# An antibody Fv against Sphingomonas peptidase inhibitor I78

Our target is peptidase inhibitor I78 from Sphingomonas: MMKLMAMGIGAALLGACATVGPAAPAGGTCSNDNLQQFVGQAATAEVGAQILSTSGAKTLQWVAAGMMVTMEFRADRVRVQLDEQNRIQRVTCG

We start from this antibody Fv: VH: EVQLVESGGGLVKPGGSLRLSCAASGFTFSDYDMHWVRQTPEKRLEWVATIKDDGSDTYFPDSVKGRFTISRDNAKNSLYLQMNSLRAEDTAVYYCAREPDKGIEGGYHGMDVWGQGTTVTVSS VL: DIVMTQTPLSLSVTPGQPASISCKSSQRLVKPDSGIQLNWYLQKPGQSPQLLIYYAPILASGVPDRFSGSGSGTDFTLKISRVEAEDVGVYYCMQAYEYPYTFGGGTKVEIK

Predicted complex (target, then binder):
């Protein structure tokens, strides 16, 4: 059992357990695929919603220039780093 | 379309009571914290009340605490403000407003959607 | 309570020229890992307030990029790079750092 290497995809609580290490549970897991398209855009609520949709993340964190953030990794979060002109500089899961 | 529509305003004498309603549509009401904000005749904006999405907690400024009660009925997509012991300084346009989606980490708070307002006049 | 002081009380701007509105808070509005708890609203004539900028500096949905918010600590600025006729109205800042949430007194912007 737990090991609770659940699976049960059609079932209630089973998740996947495939790759060693960092895999977070499915459902709101952030993917870095196609996030570069947002670099250079203005930081707006519309763009934020597009980033959430594209990344599959559950939450988005705006990181202003010079803002201190924790080093904690979260698989369901996308971080959006802004430059000093509030344009998007980098978009990364974590 | 996201909409908030207030009703229940009117003229009332000092010491009286009035109940305001806010009908919500176009979004999942039960997922959002909600606010009441008023605008005085001098055009100042004053936050009046907040209620959490599940109704578990309510918050008020000292100016209305003990006199106003905020409530919600998630089955009816409705928000309410019960105002008792009204005073002349409570005269204002009352807006209901929606807290932004919780998807923004760091606890963003505010009013991203506002209704059209309902007018309360407290006068002798 | 956190006091929000806006300046100027009003300004007249030639169309196409920039405008700048100041908002000062009586204490810092920055929380660790949460950014700036400062919002800007515009109330156009005859309308209810609408969100322009939240979590400064993030633009609300549909707000054109000629609007920008900046600042840190206790001093915040809303800038309009080129004022247009549709930008007329009263601008309010609001802190959402702690209860009671409080608004600035407003800045009226007119075209002249």
């Amino acid at each position: 059992m737990m090991k609770l290497m659940a699976m049960g995809i059609g079932a209630a609580l089973l998740g996947a357990c495939a790759t060693v290490g960092p895999a977070a549970p499915a459902g709101g897991t952030c993917s870095n695929d196609n996030l570069q398209q947002f670099v250079g855009q203005a930081a707006t609520a519309e763009v934020g919603a597009q980033i959430l949709s594209t990344s599959g993340a559950k939450t988005l964190q705006w990181v202003a220039a010079g803002m201190m953030v924790t080093m904690e990794f979260r698989a369901d979060r996308v971080r959006v780093q802004l430059d000093e002109q509030n344009r998007i500089q980098r978009v990364t899961c974590g | 379309e996201v909409q908030l529509v207030e009703s229940g305003g009117g003229l009332v004498k000092p010491g009286g009571s009035l109940r305001l309603s806010c009908a919500a549509s176009g979004f999942t009401f039960s997922d959002y914290d909600m606010h009441w904000v008023r605008q005085t005749p001098e055009k100042r904006l004053e936050w009046v009340a907040t209620i959490k999405d599940d109704g578990s907690d309510t918050y008020f400024p000292d100016s209305v605490k003990g006199r106003f009660t905020i409530s919600r009925d998630n089955a009816k997509n409705s928000l309410y403000l019960q105002m008792n012991s009204l005073r002349a300084e409570d005269t204002a346009v009352y807006y209901c407003a929606r807290e932004p989606d919780k998807g923004i980490e760091g606890g963003y708070h505010g009013m991203d959607v506002w209704g059209q307002g309902t007018t309360v006049t407290v006068s002798s | 309570d956190i006091v929000m002081t806006q300046t100027p009380l009003s300004l007249s701007v030639t169309p196409g020229q920039p405008a700048s509105i100041s908002c000062k808070s009586s204490q810092r509005l920055v929380k660790p890992d949460s950014g700036i708890q400062l919002n800007w609203y515009l109330q156009k004539p005859g309308q209810s307030p609408q969100l322009l900028i939240y979590y400064a500096p993030i633009l609300a949905s549909g707000v054109p990029d000629r609007f920008s918010g900046s600042g840190s600590g206790t001093d915040f600025t809303l800038k309009i790079s080129r004022v247009e006729a549709e930008d007329v109205g009263v601008y309010y800042c609001m802190q959402a750092y702690e209860y009671p949430y409080t608004f600035g007194g407003g800045t009226k912007v007119e075209i002249k």

The site centres on the target strand carrying L60, Q61 and W62. Heavy-chain CDR-H3 pairs with its backbone, light-chain CDR-L2 lies over target residues A43 to A45 and W62, and light-chain CDR-L1 reaches target Q61 and T70. Numbering runs sequentially along each chain.

Every structure and outcome here comes from a computed assessment of the interface, with nothing measured. Each mutant is built on, and compared with, the best design so far, which we call the template.

## The central strand and its surroundings

We begin with heavy-chain I to V at position 104, where isoleucine rests against target L60 and W62. The mutant comes out level in the prediction, so the template stays. Valine only grazes those residues, suggesting that this packing adds little.

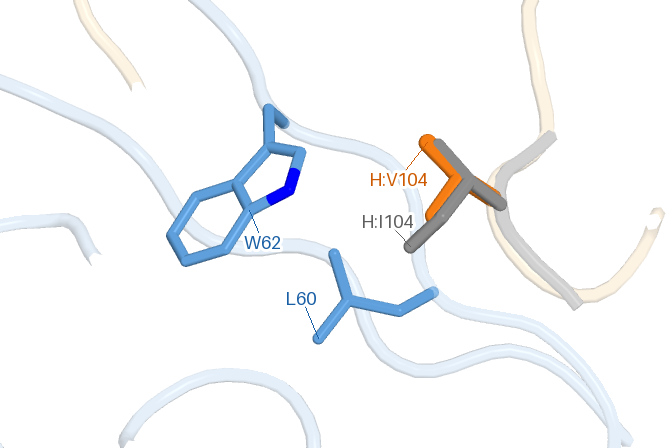
Heavy-chain I to V at position 104 beside target L60 and W62, with the old side chain gray, the new one orange and target residues blue. Dashes in these pictures mark polar contacts in a single prediction; some don't hold up in repeat predictions, and the text doesn't count them.

Next comes light-chain P to Y at position 32, where proline has no steady contact with the target. The prediction is about a tie, and proline stays. Tyrosine lies against target M68 and T70, and light-chain D33 gains a salt bridge to target R79, so added contacts need not bring an advantage.

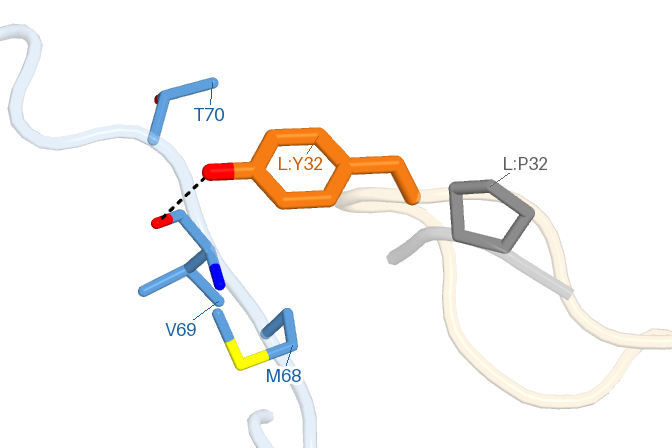
Light-chain P to Y at position 32, with target M68, V69 and T70.

Now we combine heavy-chain I to K at position 104 with light-chain P to N at 57 and I to A at 58. On the target, the first old residue touches L60 and W62, the second N86, and the third A43, T44 and W62. This mutant comes out behind in the prediction. It has no reliable pose, so lost hydrophobic packing is only a guess at the cause.

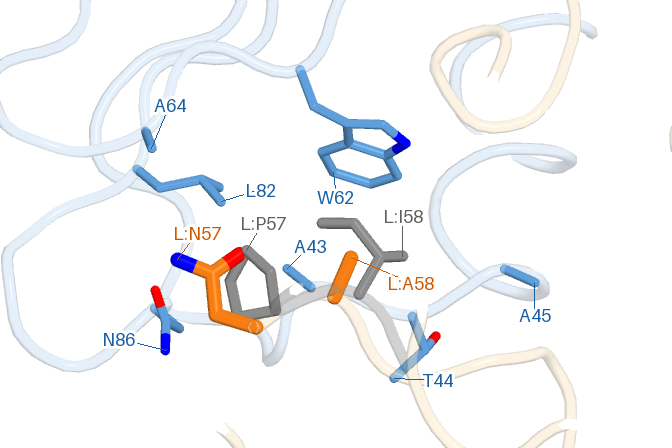
Light-chain P to N at position 57 and I to A at 58, laid onto the template's pose near target A43, T44, W62 and N86.

Consider heavy-chain I to F at position 104, again replacing the side chain against target L60 and W62. Neither design pulls ahead in the prediction, and we keep the template. The mutant cannot be placed with confidence, so how the ring fits is unknown.

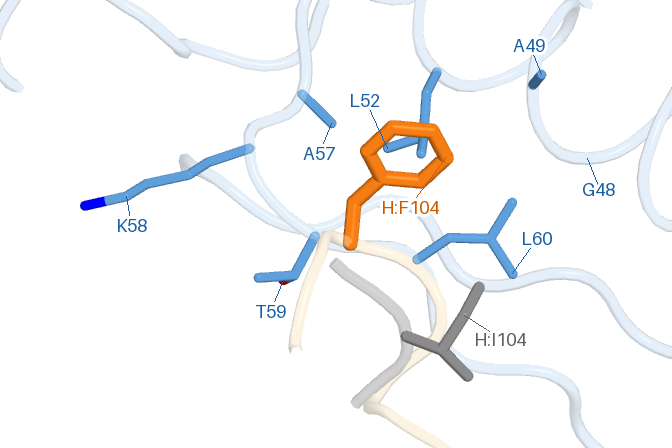
Heavy-chain I to F at position 104, laid onto the template's pose near target L52, T59 and L60.

Our next mutant has heavy-chain G to T at position 103 and G to L at 106, plus light-chain I to V at 58. Heavy-chain G103 hydrogen-bonds to the backbone of target L60, heavy-chain G106 has no steady partner, and the isoleucine covers target A43, T44 and W62. In the prediction it comes out far ahead, and it becomes the template.

The backbone bonds to target L60 move from heavy-chain positions 103 and 105 to 104 and 106. The new leucine meets target Q61, threonine brushes target K58 and T59, and valine keeps isoleucine's partners. Replacing flexible glycines may steady the loop in this shifted register, though no mutation can be credited alone.

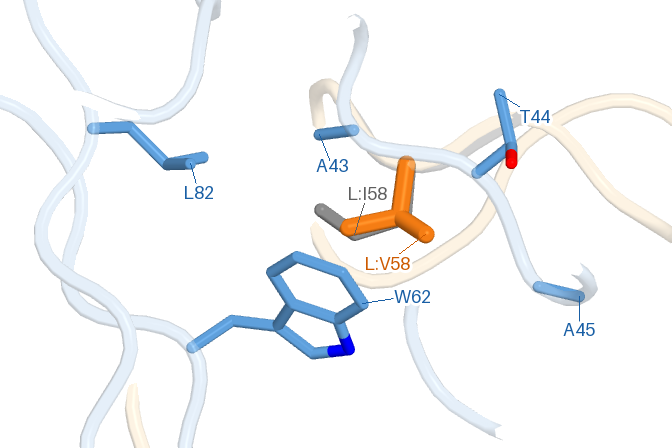
Light-chain I to V at position 58, with target A43, T44 and W62.

## The light-chain loops

Take light-chain S to E at position 34, where serine lightly touches target Q61 and M67. The mutant comes out ahead in the prediction and is carried forward. Glutamate merely grazes target M67, while heavy-chain L106 gains packing against target T59. These contacts do not clearly explain the gain.

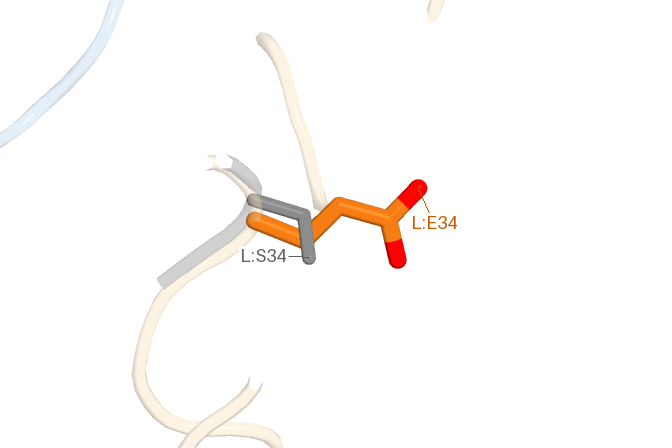
Light-chain S to E at position 34, with no target residue close enough to draw.

Nearby is light-chain V to Y at position 30, where valine makes no lasting target contact. The two finish about even in the prediction, so valine remains. Tyrosine leans on target M67 and hydrogen-bonds to the backbone of target M68, apparently with little net benefit.

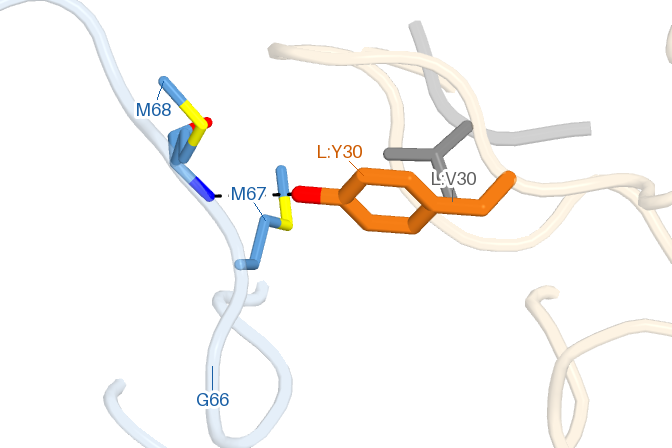
Light-chain V to Y at position 30, with target G66, M67 and M68.

We turn to light-chain Y to L at position 54, Y to F at 55 and S to Y at 61. The tyrosines sit against target A45 and W62 respectively, and serine hydrogen-bonds to target E46. The prediction puts this mutant far behind.

Leucine loses steady contact, phenylalanine scarcely reaches target W62, and the new tyrosine rests on target E46. The pose shifts, and heavy-chain residues 103 to 105 lose hydrogen bonds to the target strand. Together, the original residues may help hold the whole Fv in position.

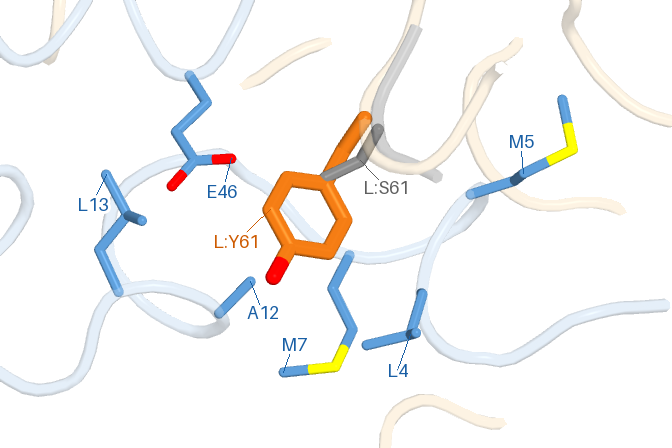
Light-chain S to Y at position 61, with the template laid onto the new pose and target L4, M5, M7 and E46 among the residues drawn.

Now consider light-chain D to G at position 33. Aspartate hydrogen-bonds to target Q61 and T70 and forms a salt bridge with target R79, though it also lies near the like charge of target E72. The mutant comes out far behind in the prediction. Glycine keeps only a faint touch on target Q61, and the pose moves. That polar network probably anchors the loop, and glycine may also loosen it.

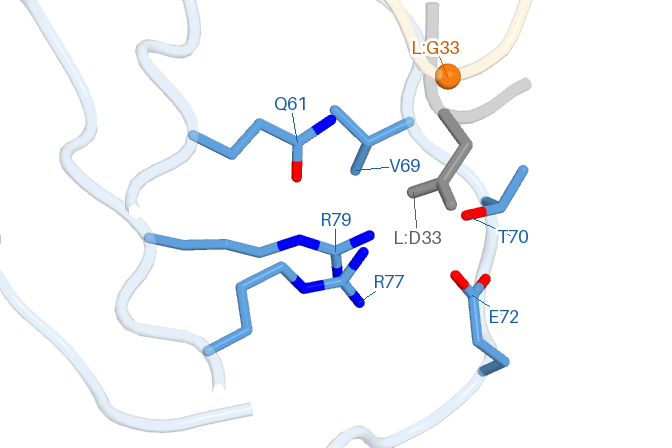
Light-chain D to G at position 33, with target Q61, T70, E72 and R79.

Another mutant carries light-chain Y to W at position 54, L to F at 59 and S to T at 61. Tyrosine touches target A45, leucine lies on target T44 and pairs with the backbone on either side, and serine bonds to target E46. It falls far behind in the prediction. No dependable pose emerges, but the larger side chains may crowd this close approach.

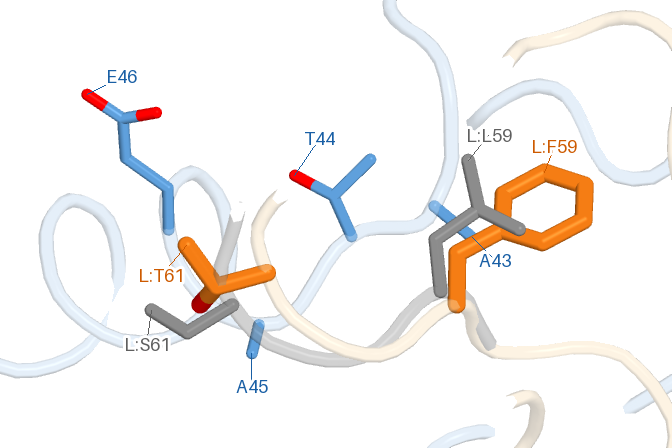
Light-chain L to F at position 59 and S to T at 61, with target A43 to E46.

Then comes light-chain G to F at position 35, where glycine just brushes target M67. In the prediction, this one trails far behind. Lacking a trustworthy pose, we can only suspect that the loop needs glycine's small size or backbone freedom.

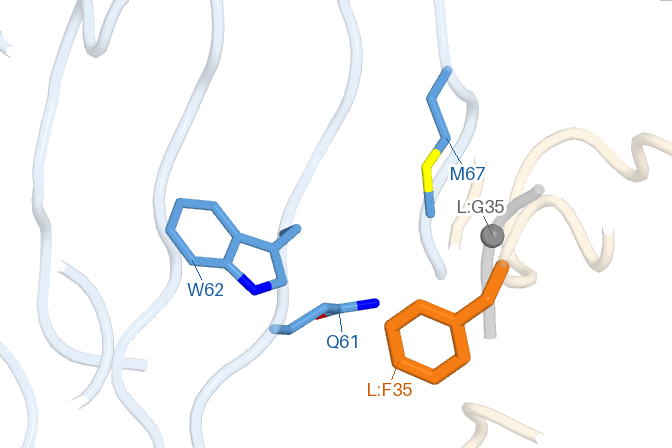
Light-chain G to F at position 35, laid onto the template's pose near target Q61, W62 and M67.

## The W62 patch and the flanking loops

Here we join heavy-chain Y to V at position 108 with light-chain P to Y at 32 and V to I at 58. The old tyrosine has no steady target contact, proline skims target M68, and valine covers target A43, T44 and W62. The combination comes out ahead in the prediction and becomes the template.

Light-chain Y32 spreads over target M68, V69 and T70, the restored isoleucine keeps the same partners, and heavy-chain V108 finds no steady partner. Light-chain D33 loses a hydrogen bond to target T70 but escapes the like charge of target E72. The new packing may help, yet tyrosine alone at 32 made no clear difference earlier, so the credit stays with the set.

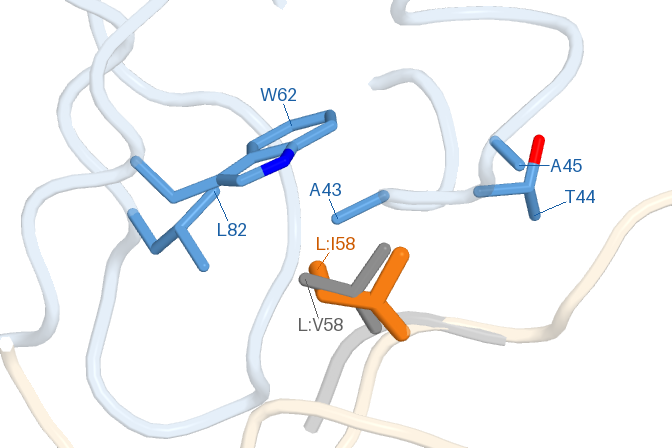
Light-chain V to I at position 58, with target A43, T44 and W62.

Next are light-chain Y to W at position 32, E to S at 34 and I to L at 58. Tyrosine covers target M68 to T70, glutamate grazes target M67, and isoleucine meets target A43, T44 and W62. The mutant lands far behind in the prediction. Its pose is uncertain. It undoes the earlier favorable mutation at 34, and the other new shapes may fit poorly.

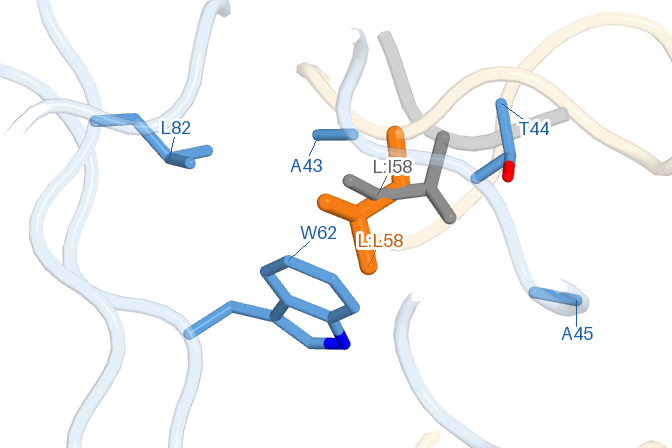
Light-chain I to L at position 58, with target A43, T44 and W62.

Now take heavy-chain L to I at position 106, with light-chain I to V at 36 and I to W at 58. Leucine lies along target T59 to Q61, light-chain I36 brushes target A64, and light-chain I58 occupies its patch beside target W62. The prediction leaves this mutant far behind. There is no reliable pose to read, though tryptophan's bulk or the altered branching at 106 could be responsible.

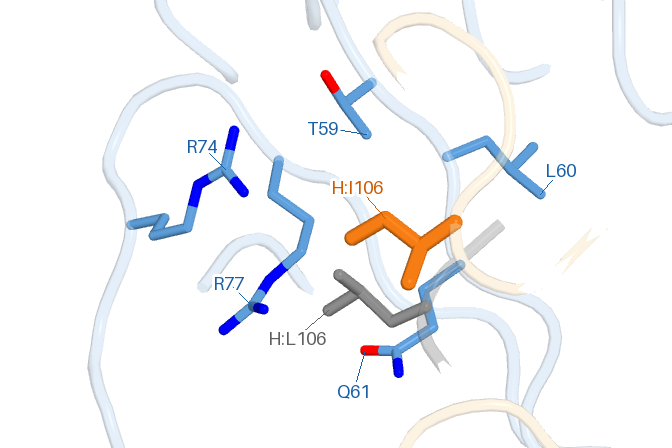
Heavy-chain L to I at position 106, with target T59, L60 and Q61.

We also have light-chain D to G at position 33, L to Q at 59 and S to T at 61. Aspartate engages target Q61, M68, T70 and R79, leucine contacts target T44 and A45, and serine skims target A45 and E46. This mutant comes out behind in the prediction.

The pose shifts, with glutamine preserving leucine's contacts and threonine resting on target E46. Glycine keeps backbone bonds to target Q61 and M68 but loses T70 and the salt bridge. That loss is the likeliest cause, given how the same mutation fares alone.

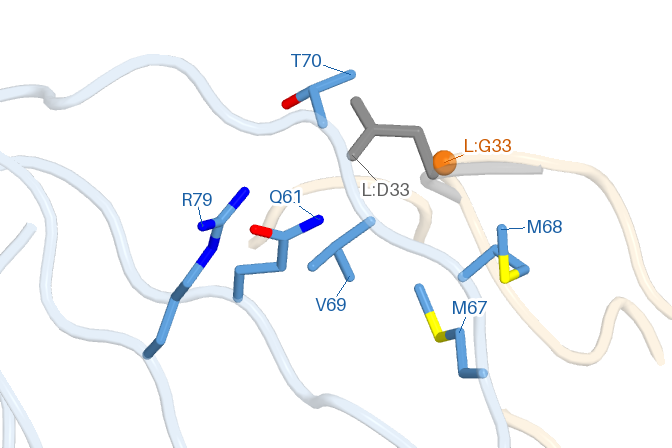
Light-chain D to G at position 33, with target Q61, M68, T70 and R79.

## The whole interface

The best design overall carries heavy-chain T103, L106 and V108 with light-chain Y32 and E34. It comes out far ahead of the start in the prediction, and its interface is modelled with moderate confidence.

Its sequence is: VH: EVQLVESGGGLVKPGGSLRLSCAASGFTFSDYDMHWVRQTPEKRLEWVATIKDDGSDTYFPDSVKGRFTISRDNAKNSLYLQMNSLRAEDTAVYYCAREPDKTIELGVHGMDVWGQGTTVTVSS VL: DIVMTQTPLSLSVTPGQPASISCKSSQRLVKYDEGIQLNWYLQKPGQSPQLLIYYAPILASGVPDRFSGSGSGTDFTLKISRVEAEDVGVYYCMQAYEYPYTFGGGTKVEIK

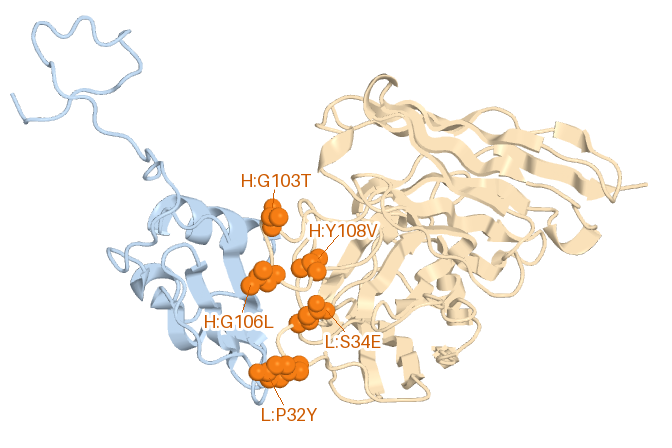
The final complex, with the target pale blue, the binder pale orange and side chains that differ from the start as orange spheres.

So what does this target want? The predictions favor backbone pairing with target L60 through heavy-chain positions 104 and 106, in a loop with threonine at 103 and leucine at 106. They favor light-chain aspartate at 33, facing target Q61, T70 and R79, with glutamate at 34 and, at least in combination, tyrosine at 32.

Around target A43 to A45 and W62, they favor light-chain tyrosines at 54 and 55, isoleucine or valine at 58, and backbone pairing through 59, although this evidence comes from combined mutations. The clearest things to avoid are glycine at light-chain 33 and phenylalanine at light-chain 35. More tentatively, the predictions also disfavor extra bulk in and around CDR-L2.